# Nanobody variants against holo-ACP synthase

Target, holo-ACP synthase from Faecalibaculum rodentium: MIEGTGCDLVRISRIDRYLDQLETRILSQADRRLAAGFSRKRRLEFAAGRFALKESLVKAFHGTRTAGSFLIETGESGQPVVVGERLRISCSVSHDGEYAMAWVVVES

Starting nanobody, numbered sequentially along the chain: QVQLVESGGGLVQAGGSLRLSCAVSGRIDSDYIVGWFRQAPGKEREFVAGIDLGDGTTYVADSAKGRFTISRDNAKNSVYLQMDSLKPEDTALYYCAAVNLLDLLGSDDPNDFSYWGQGTQVTVSS

Computed backbone of the complex, before any changes:
């Protein structure tokens, strides 16, 4: 049964000023180490995608959880994986240079 | 429940310096950015400088880079904007503002700071 859905669209240029702080607040330690090897353009895309995903999760849980309560890691194929949740979470992130988008479906 | 009280504005000649102060009170923590905006007559309000209360990282707009410095004094709960080498085009009403960073980045409006001071006038004469 679908318990919730959420999506979010982030203009990547909006986060440029605050990239370092966003990374510190939303990336796991492993993802921060991964992102440290990226160009700035790739760092922006990666962080914007993770932010969009966290915002999508907040919406999918109807505001009962904060963005900080979700742990997102990077899978072997480079895909985002929401870990440590009892409910089944399916998610995807995409970007095209100006925007990052994420969406989630939460199922019981 | 956050209050911001600005001071230090005034009249100064071109090339001069001013220091603006923003006294910060209420429920504000390390997740906040405190910053300065300005608005000249007939223009839109623009970001000038900001400081992350968590790690002290500063942000300065290109128009102010090299001339303005933002800093804070945790003991006094105050944020300062040191303005050097002032130009007539720096004439504006200067506002202190505060926002939780993640709330700002989640907003559709990049100027959607949550708390604003009353503004202090800076006038730079030639």
């Amino acid at each position: 049964m679908i318990e919730g859905t959420g999506c979010d669209l982030v203009r990547i240029s909006r986060i440029d000023r605050y990239l370092d702080q966003l990374e510190t607040r939303i990336l796991s330690q492993a993802d921060r180490r991964l992102a440290a090897g990226f160009s700035r353009k790739r760092r922006l895309e990666f962080a914007a995608g993770r932010f969009a995903l966290k915002e999508s999760l907040v919406k999918a849980f109807h505001g009962t959880r904060t963005a900080g309560s979700f742990l997102i890691e990077t899978g072997e194929s480079g895909q985002p994986v929401v870990v440590g949740e009892r409910l089944r979470i399916s998610c995807s992130v995409s970007h095209d240079g100006e925007y990052a988008m994420a969406w989630v479906v939460v199922e019981s | 429940q956050v209050q911001l009280v600005e001071s230090g504005g005034g009249l100064v000649q071109a090339g001069g310096s001013l220091r603006l102060s923003c006294a910060v009170s209420g429920r504000i923590d390390s997740d906040y950015i405190v910053g300065w905006f300005r608005q000249a007559p007939g223009k839109e309000r623009e970001f000038v400088a900001g400081i992350d209360l968590g790690d002290g990282t500063t942000y300065v707009a290109d128009s102010a880079k090299g001339r303005f410095t933002i800093s804070r004094d945790n003991a006094k709960n105050s944020v300062y904007l040191q303005m050097d080498s002032l130009k007539p085009e720096d004439t504006a009403l200067y506002y202190c503002a505060a926002v939780n960073l993640l709330d700002l980045l989640g907003s559709d409006d990049p100027n959607d700071f949550s708390y604003w001071g009353q503004g202090t006038q800076v006038t730079v004469s030639s």

All structures and binding outcomes here were computed predictions, not measurements.

## 1. D52H

In CDR2, D52 lay against target Q21 and formed a salt bridge with target R25. D52H was predicted to bind more weakly than its parent, the starting design. The variant could not be placed confidently, perhaps because histidine's ring fitted poorly between these helix residues.

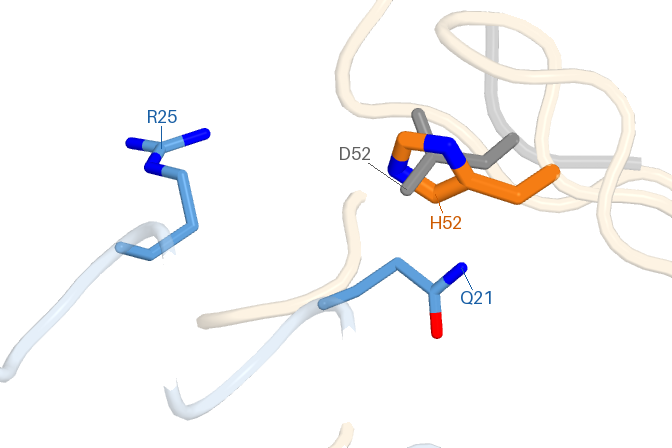
D52H beside target Q21 and R25, with the old side chain gray, the new one orange and target residues blue. Dashes in these pictures mark polar contacts in a single prediction; the text follows the consensus of the predictions, so the two can differ.

## 2. Y59M+L101M+S107Y

Y59 in CDR2 contacted target R17 and Y18 and hydrogen-bonded to Q21. In CDR3, L101 rested on target Y18, Q21 and R25, and the S107 backbone hydrogen-bonded to target R14. Together, the mutations seemed to hurt predicted binding badly. No reliable pose emerged, and no one mutation could be blamed.

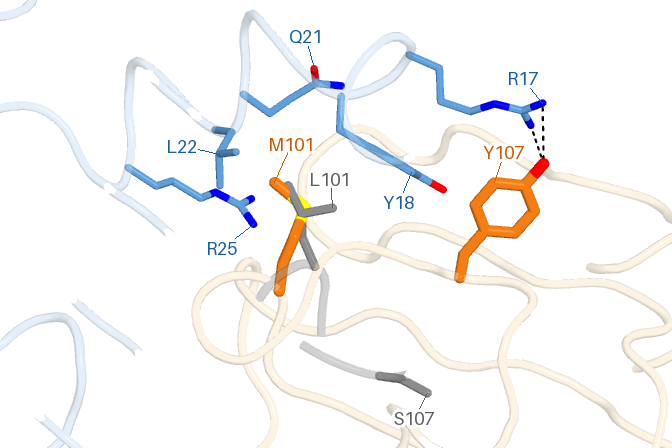
L101M and S107Y with target R17, Y18, Q21, L22 and R25.

## 3. L105I

L105 in CDR3 sat among target I15, Y18, L22 and F51, with a backbone hydrogen bond to R14. Modelled binding was essentially unaltered, and the parent was retained. Isoleucine gave up Y18 and the hydrogen bond but still met I15, L22 and F51, suggesting that nonpolar cover of this patch mattered more than exact shape.

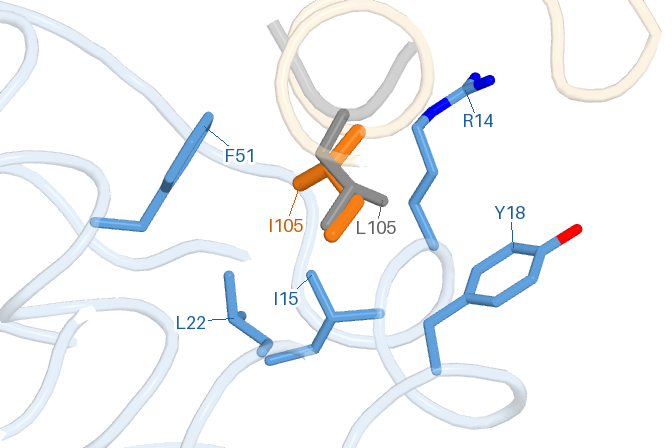
L105I with target R14, I15, Y18, L22 and F51.

## 4. L101F+S107E+D108P

In CDR3, L101 contacted target Y18, Q21 and R25, S107 bonded to target R14 through its backbone, and D108 grazed R14. Given these mutations, expected binding was greatly diminished. The pose was uncertain. A bulky ring or a proline-constrained backbone might have disturbed the loop, but the effects were not separated.

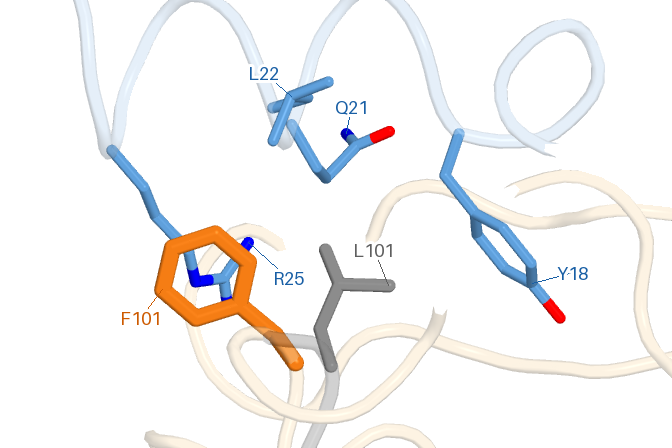
L101F laid onto the parent's pose, with target Y18, Q21, L22 and R25.

## 5. D55T

D55 in CDR2 hydrogen-bonded to target Q21. Against the parent, D55T was predicted to be roughly equivalent, and it was not kept. Threonine only brushed Q21, and binder L102 lost contact with target R25, so neither interaction appeared essential.

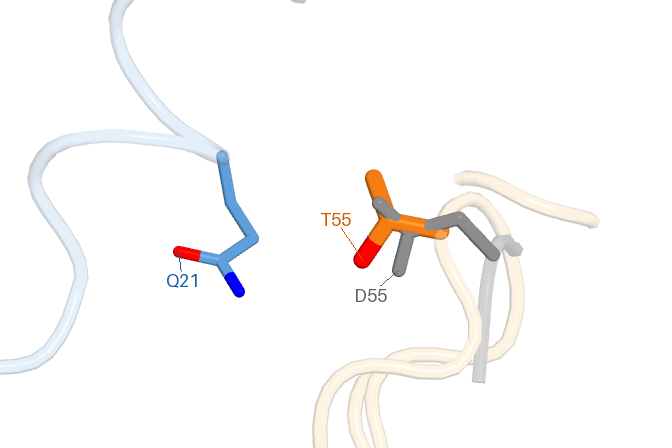
D55T beside target Q21.

## 6. D31Y

D31 in CDR1 made only marginal contact with target R25. The mutation appeared to harm computed binding severely. No dependable pose was found. So light a contact did not explain the loss, though an acid near arginine may have offered an attraction that tyrosine could not.

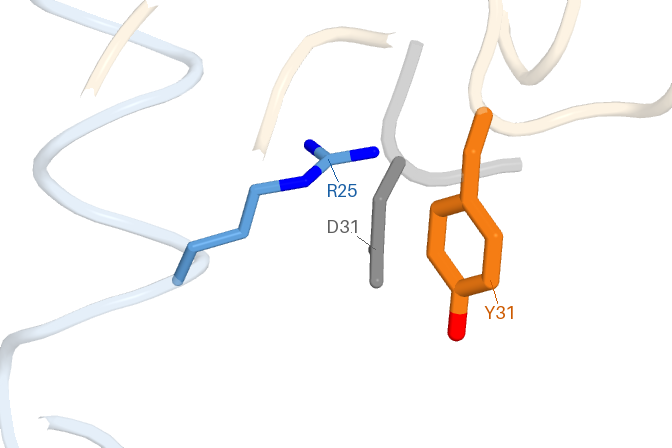
D31Y beside target R25.

## 7. Y59R+L104E+L105Q

Y59 contacted target R17, Y18 and Q21, L104 in CDR3 leaned on Y18, and L105 covered the target's nonpolar patch around I15, L22 and F51. The model returned heavily impaired binding. It could not settle on a pose, plausibly because charged or polar groups had replaced the side chains surrounding target Y18.

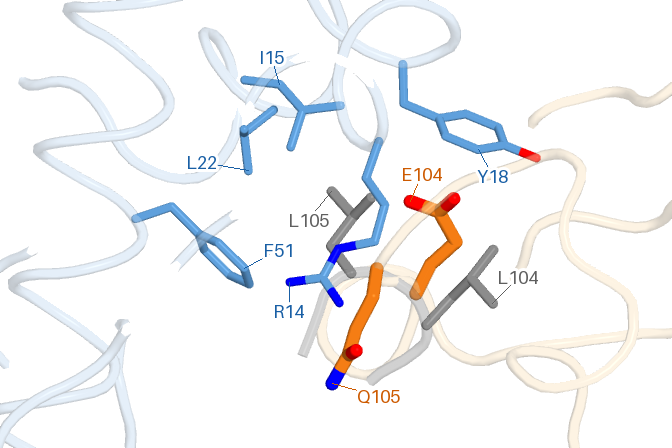
L104E and L105Q laid onto the parent's pose, with target R14, I15, Y18, L22 and F51.

## 8. Y32G+L104R+D108T

Y32 in CDR1 had no consistent target contact, L104 lay against target Y18, and D108 skimmed target R14. With this combination, binding was expected to fall sharply. The placement was unreliable. Glycine may have loosened CDR1, or the added positive charge may have suited the arginine-rich site poorly.

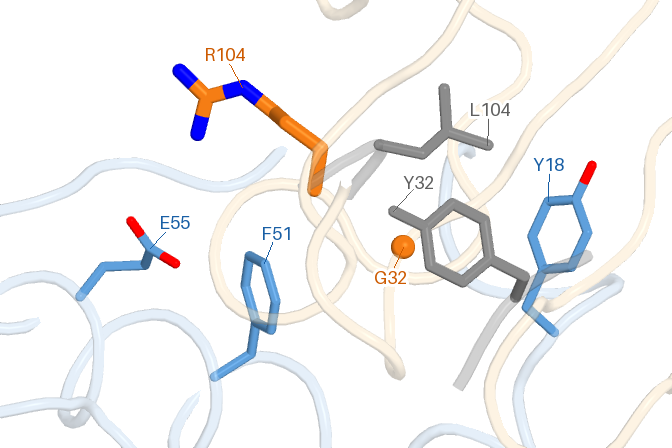
Y32G and L104R with target Y18, F51 and E55.

## 9. G106K

G106 in CDR3 scarcely reached target F51. G106K was predicted to bind more strongly than the parent and took its place. Lysine lay against target E55, and its backbone hydrogen-bonded to target R14. A long, positive side chain probably suited the acidic edge of the nonpolar patch.

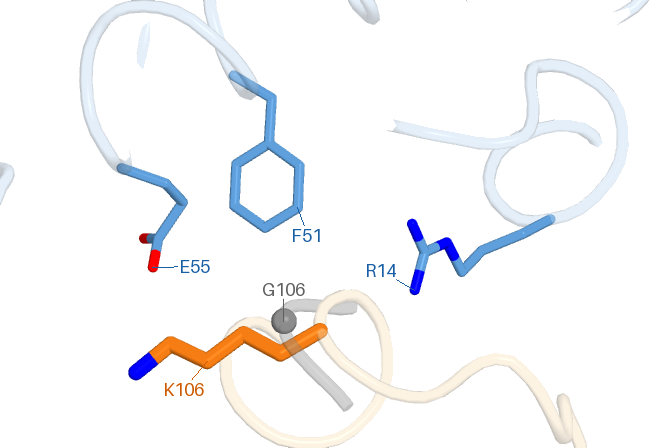
G106K with target R14, F51 and E55.

## 10. L101D

L101 rested on target Y18, Q21 and R25. Aspartate here seemed very damaging to modelled binding. No trustworthy pose remained. Despite the nearby target R25, a short, charged side chain was probably a poor substitute for nonpolar packing against the helix.

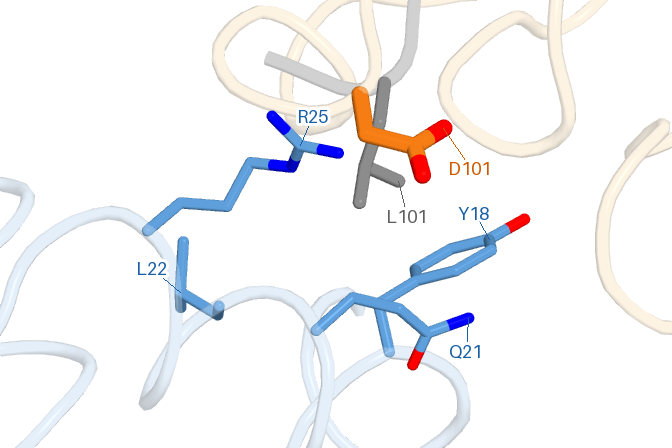
L101D with target Y18, Q21, L22 and R25.

## 11. P110E

P110 in CDR3 lightly touched target R17. The prediction showed greatly improved binding, and P110E joined G106K in the parent. Glutamate settled against target R14. The backbone of binder L104 gained a hydrogen bond to R14, while those of L105 and K106 lost theirs and D108 lost a salt bridge to it. Negative charge near target R14 and R17 may have helped, as may freeing the loop from proline.

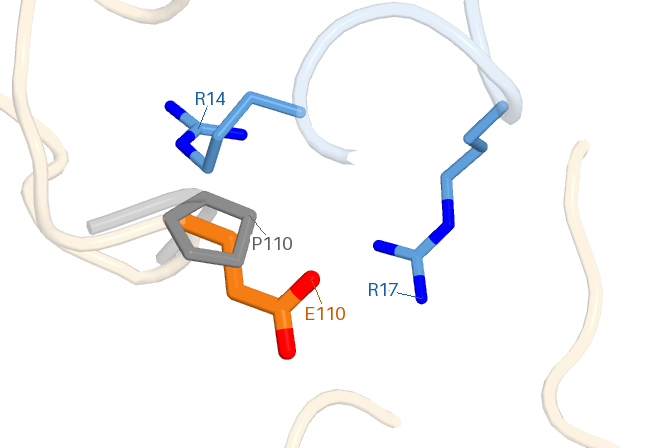
P110E with target R14 and R17.

## 12. L105E

L105 nestled among target I15, Y18, L22 and F51. Given L105E, the model expected much poorer binding. Glutamate left the patch and only grazed target E55. The pose shifted, bringing binder L104 onto target F51 and breaking the hydrogen bonds from T57 and Y59 to target Q21. The patch had accepted isoleucine but apparently could not accommodate a charge.

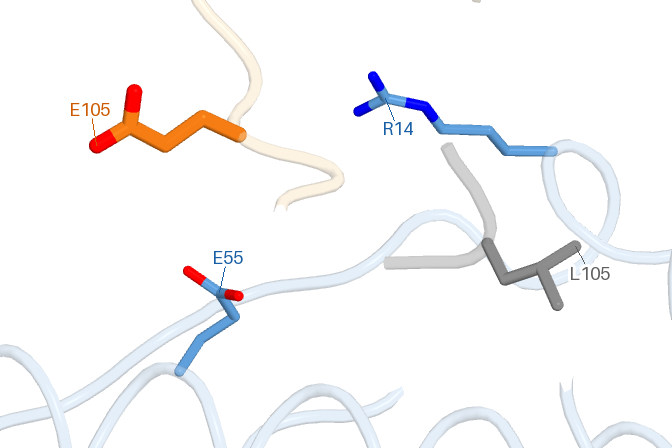
L105E with target R14 and E55, the old binder laid onto the new pose.

## 13. L101F

L101 contacted target Y18, Q21 and R25. Relative to the parent, L101F was computed to be far weaker. The ring kept those neighbours and added target L22, but binder L102 lost target R25, K106 lost target E55, and E110 moved from target R14 to R17. The extra bulk may have displaced the rest of CDR3.

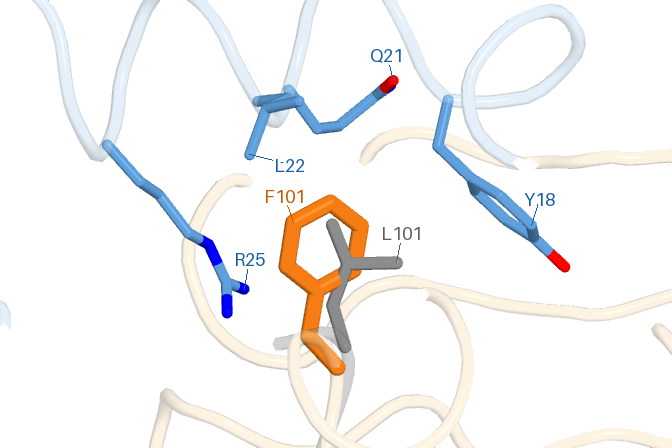
L101F with target Y18, Q21, L22 and R25.

## 14. L101I

The same leucine, lying on target Y18, Q21 and R25, was exchanged for its isomer. This seemed to hurt predicted binding considerably. Isoleucine touched the same residues, but binder L104 and E110 let go of target R14, while E110 and N111 engaged target R17. Branching near the backbone may have strained the loop in this parent, though the contacts gave no clear explanation.

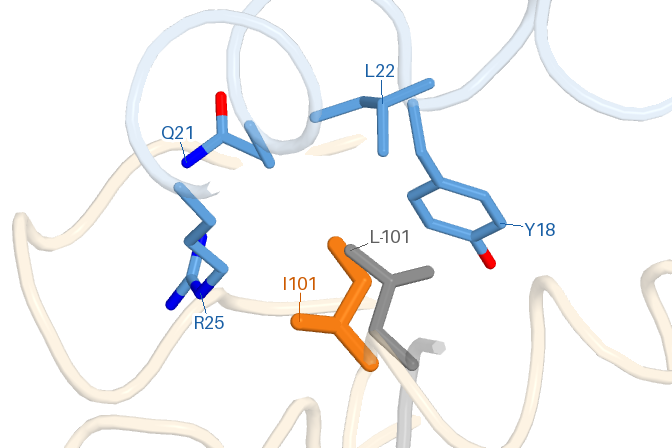
L101I with target Y18, Q21, L22 and R25.

## 15. D52V+L101I+S107K

D52 touched target Q21 and paired with R25, L101 contacted target Y18, Q21 and R25, and the S107 backbone bonded to target R14. Modelled binding improved, and this variant became the parent.

V52 and I101 both lay against Q21 without R25, K107 kept the backbone bond, and E110 gained a salt bridge with target R17. Binder T57 and Y59 loosened their hold on Q21, and L102 left R25. Since L101I alone had been strongly unfavorable, D52V, S107K or both evidently compensated. Valine and isoleucine may have fitted well together around Q21, and the D52 salt bridge was dispensable here.

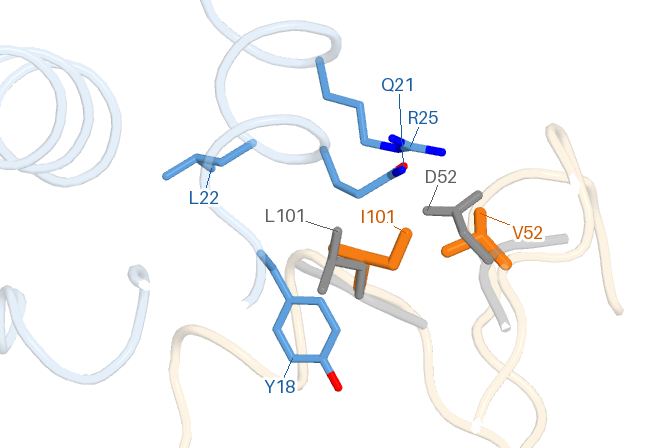
D52V and L101I with target Y18, Q21, L22 and R25.

## 16. I101N

I101 sat against target Q21. With asparagine, expected binding was greatly reduced. The model found no convincing pose. As with aspartate, a small polar group probably could not supply the nonpolar packing needed here.

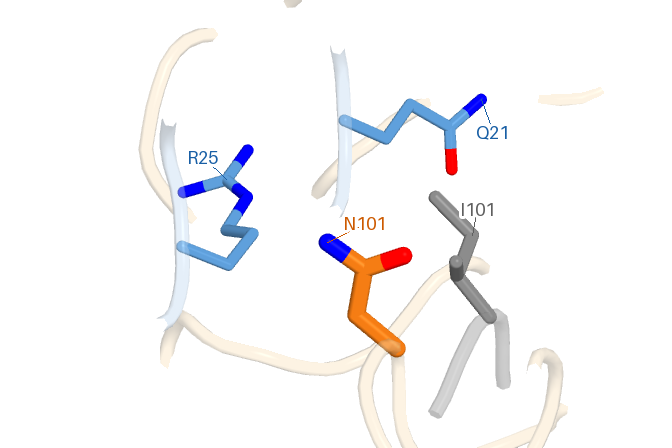
I101N with target Q21 and R25.

## 17. L104D+L105E+D109E

L104 leaned on target Y18 and bonded to R14 through its backbone, L105 covered target I15, Y18, L22 and F51, and neighbouring CDR3 residue D109 brushed R14. The variant was predicted to be much weaker than the parent.

In a shifted pose, D104 met target F51 and lay close to the like charges of target D8 and E55. E105 and E109 only grazed target R14 and R11, respectively, and binder K106 lost F51 and E55. Repulsion may have contributed, though L105E alone had already been very costly in an earlier parent.

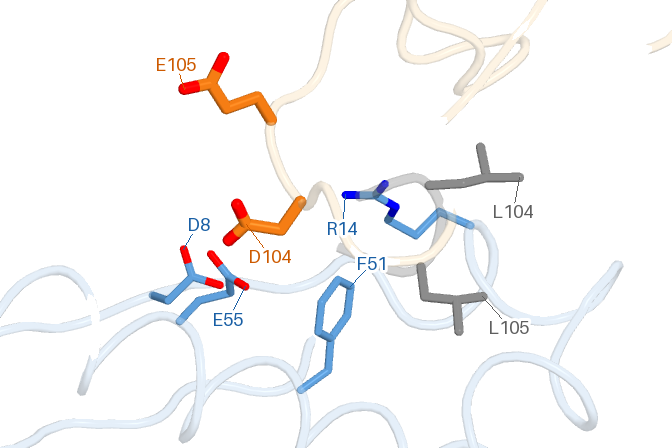
L104D and L105E with target D8, R14, F51 and E55, the old binder laid onto the new pose.

## What the target favored

The best design was variant 15, carrying D52V+L101I+G106K+S107K+P110E. It had a confidently modelled interface and was predicted to bind far better than the start.

Final sequence: QVQLVESGGGLVQAGGSLRLSCAVSGRIDSDYIVGWFRQAPGKEREFVAGIVLGDGTTYVADSAKGRFTISRDNAKNSVYLQMDSLKPEDTALYYCAAVNILDLLKKDDENDFSYWGQGTQVTVSS

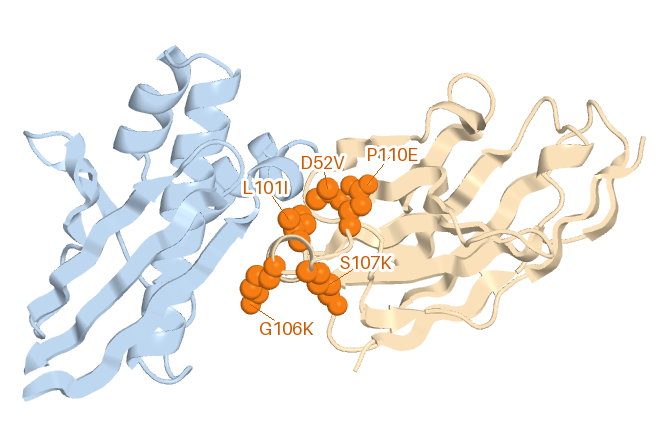
The final complex, with the target pale blue, the binder pale orange and side chains that differ from the start as orange spheres.

The predictions favored a nonpolar core led by CDR3. Binder position 105 needed leucine or isoleucine against target I15, L22 and F51, with L102 also on F51 and I33, Y59 and L104 around target Y18. Position 101 favored an aliphatic side chain against target Q21: leucine, or isoleucine when accompanied by V52 and K107. Binder D55 and T57 hydrogen-bonded to Q21, although the D55 bond was expendable.

Around that core, the predictions favored complementary charges. In the final model, binder K106 paired with target E55, E110 with R17, and D31 with R25, while the backbones of L104 and K107 held target R14.

The changes to avoid were an acid at 105, a small polar residue or phenylalanine at 101, tyrosine at 31 and histidine at 52. Charged residues at 104 were also suspect, though they were tested only alongside other mutations.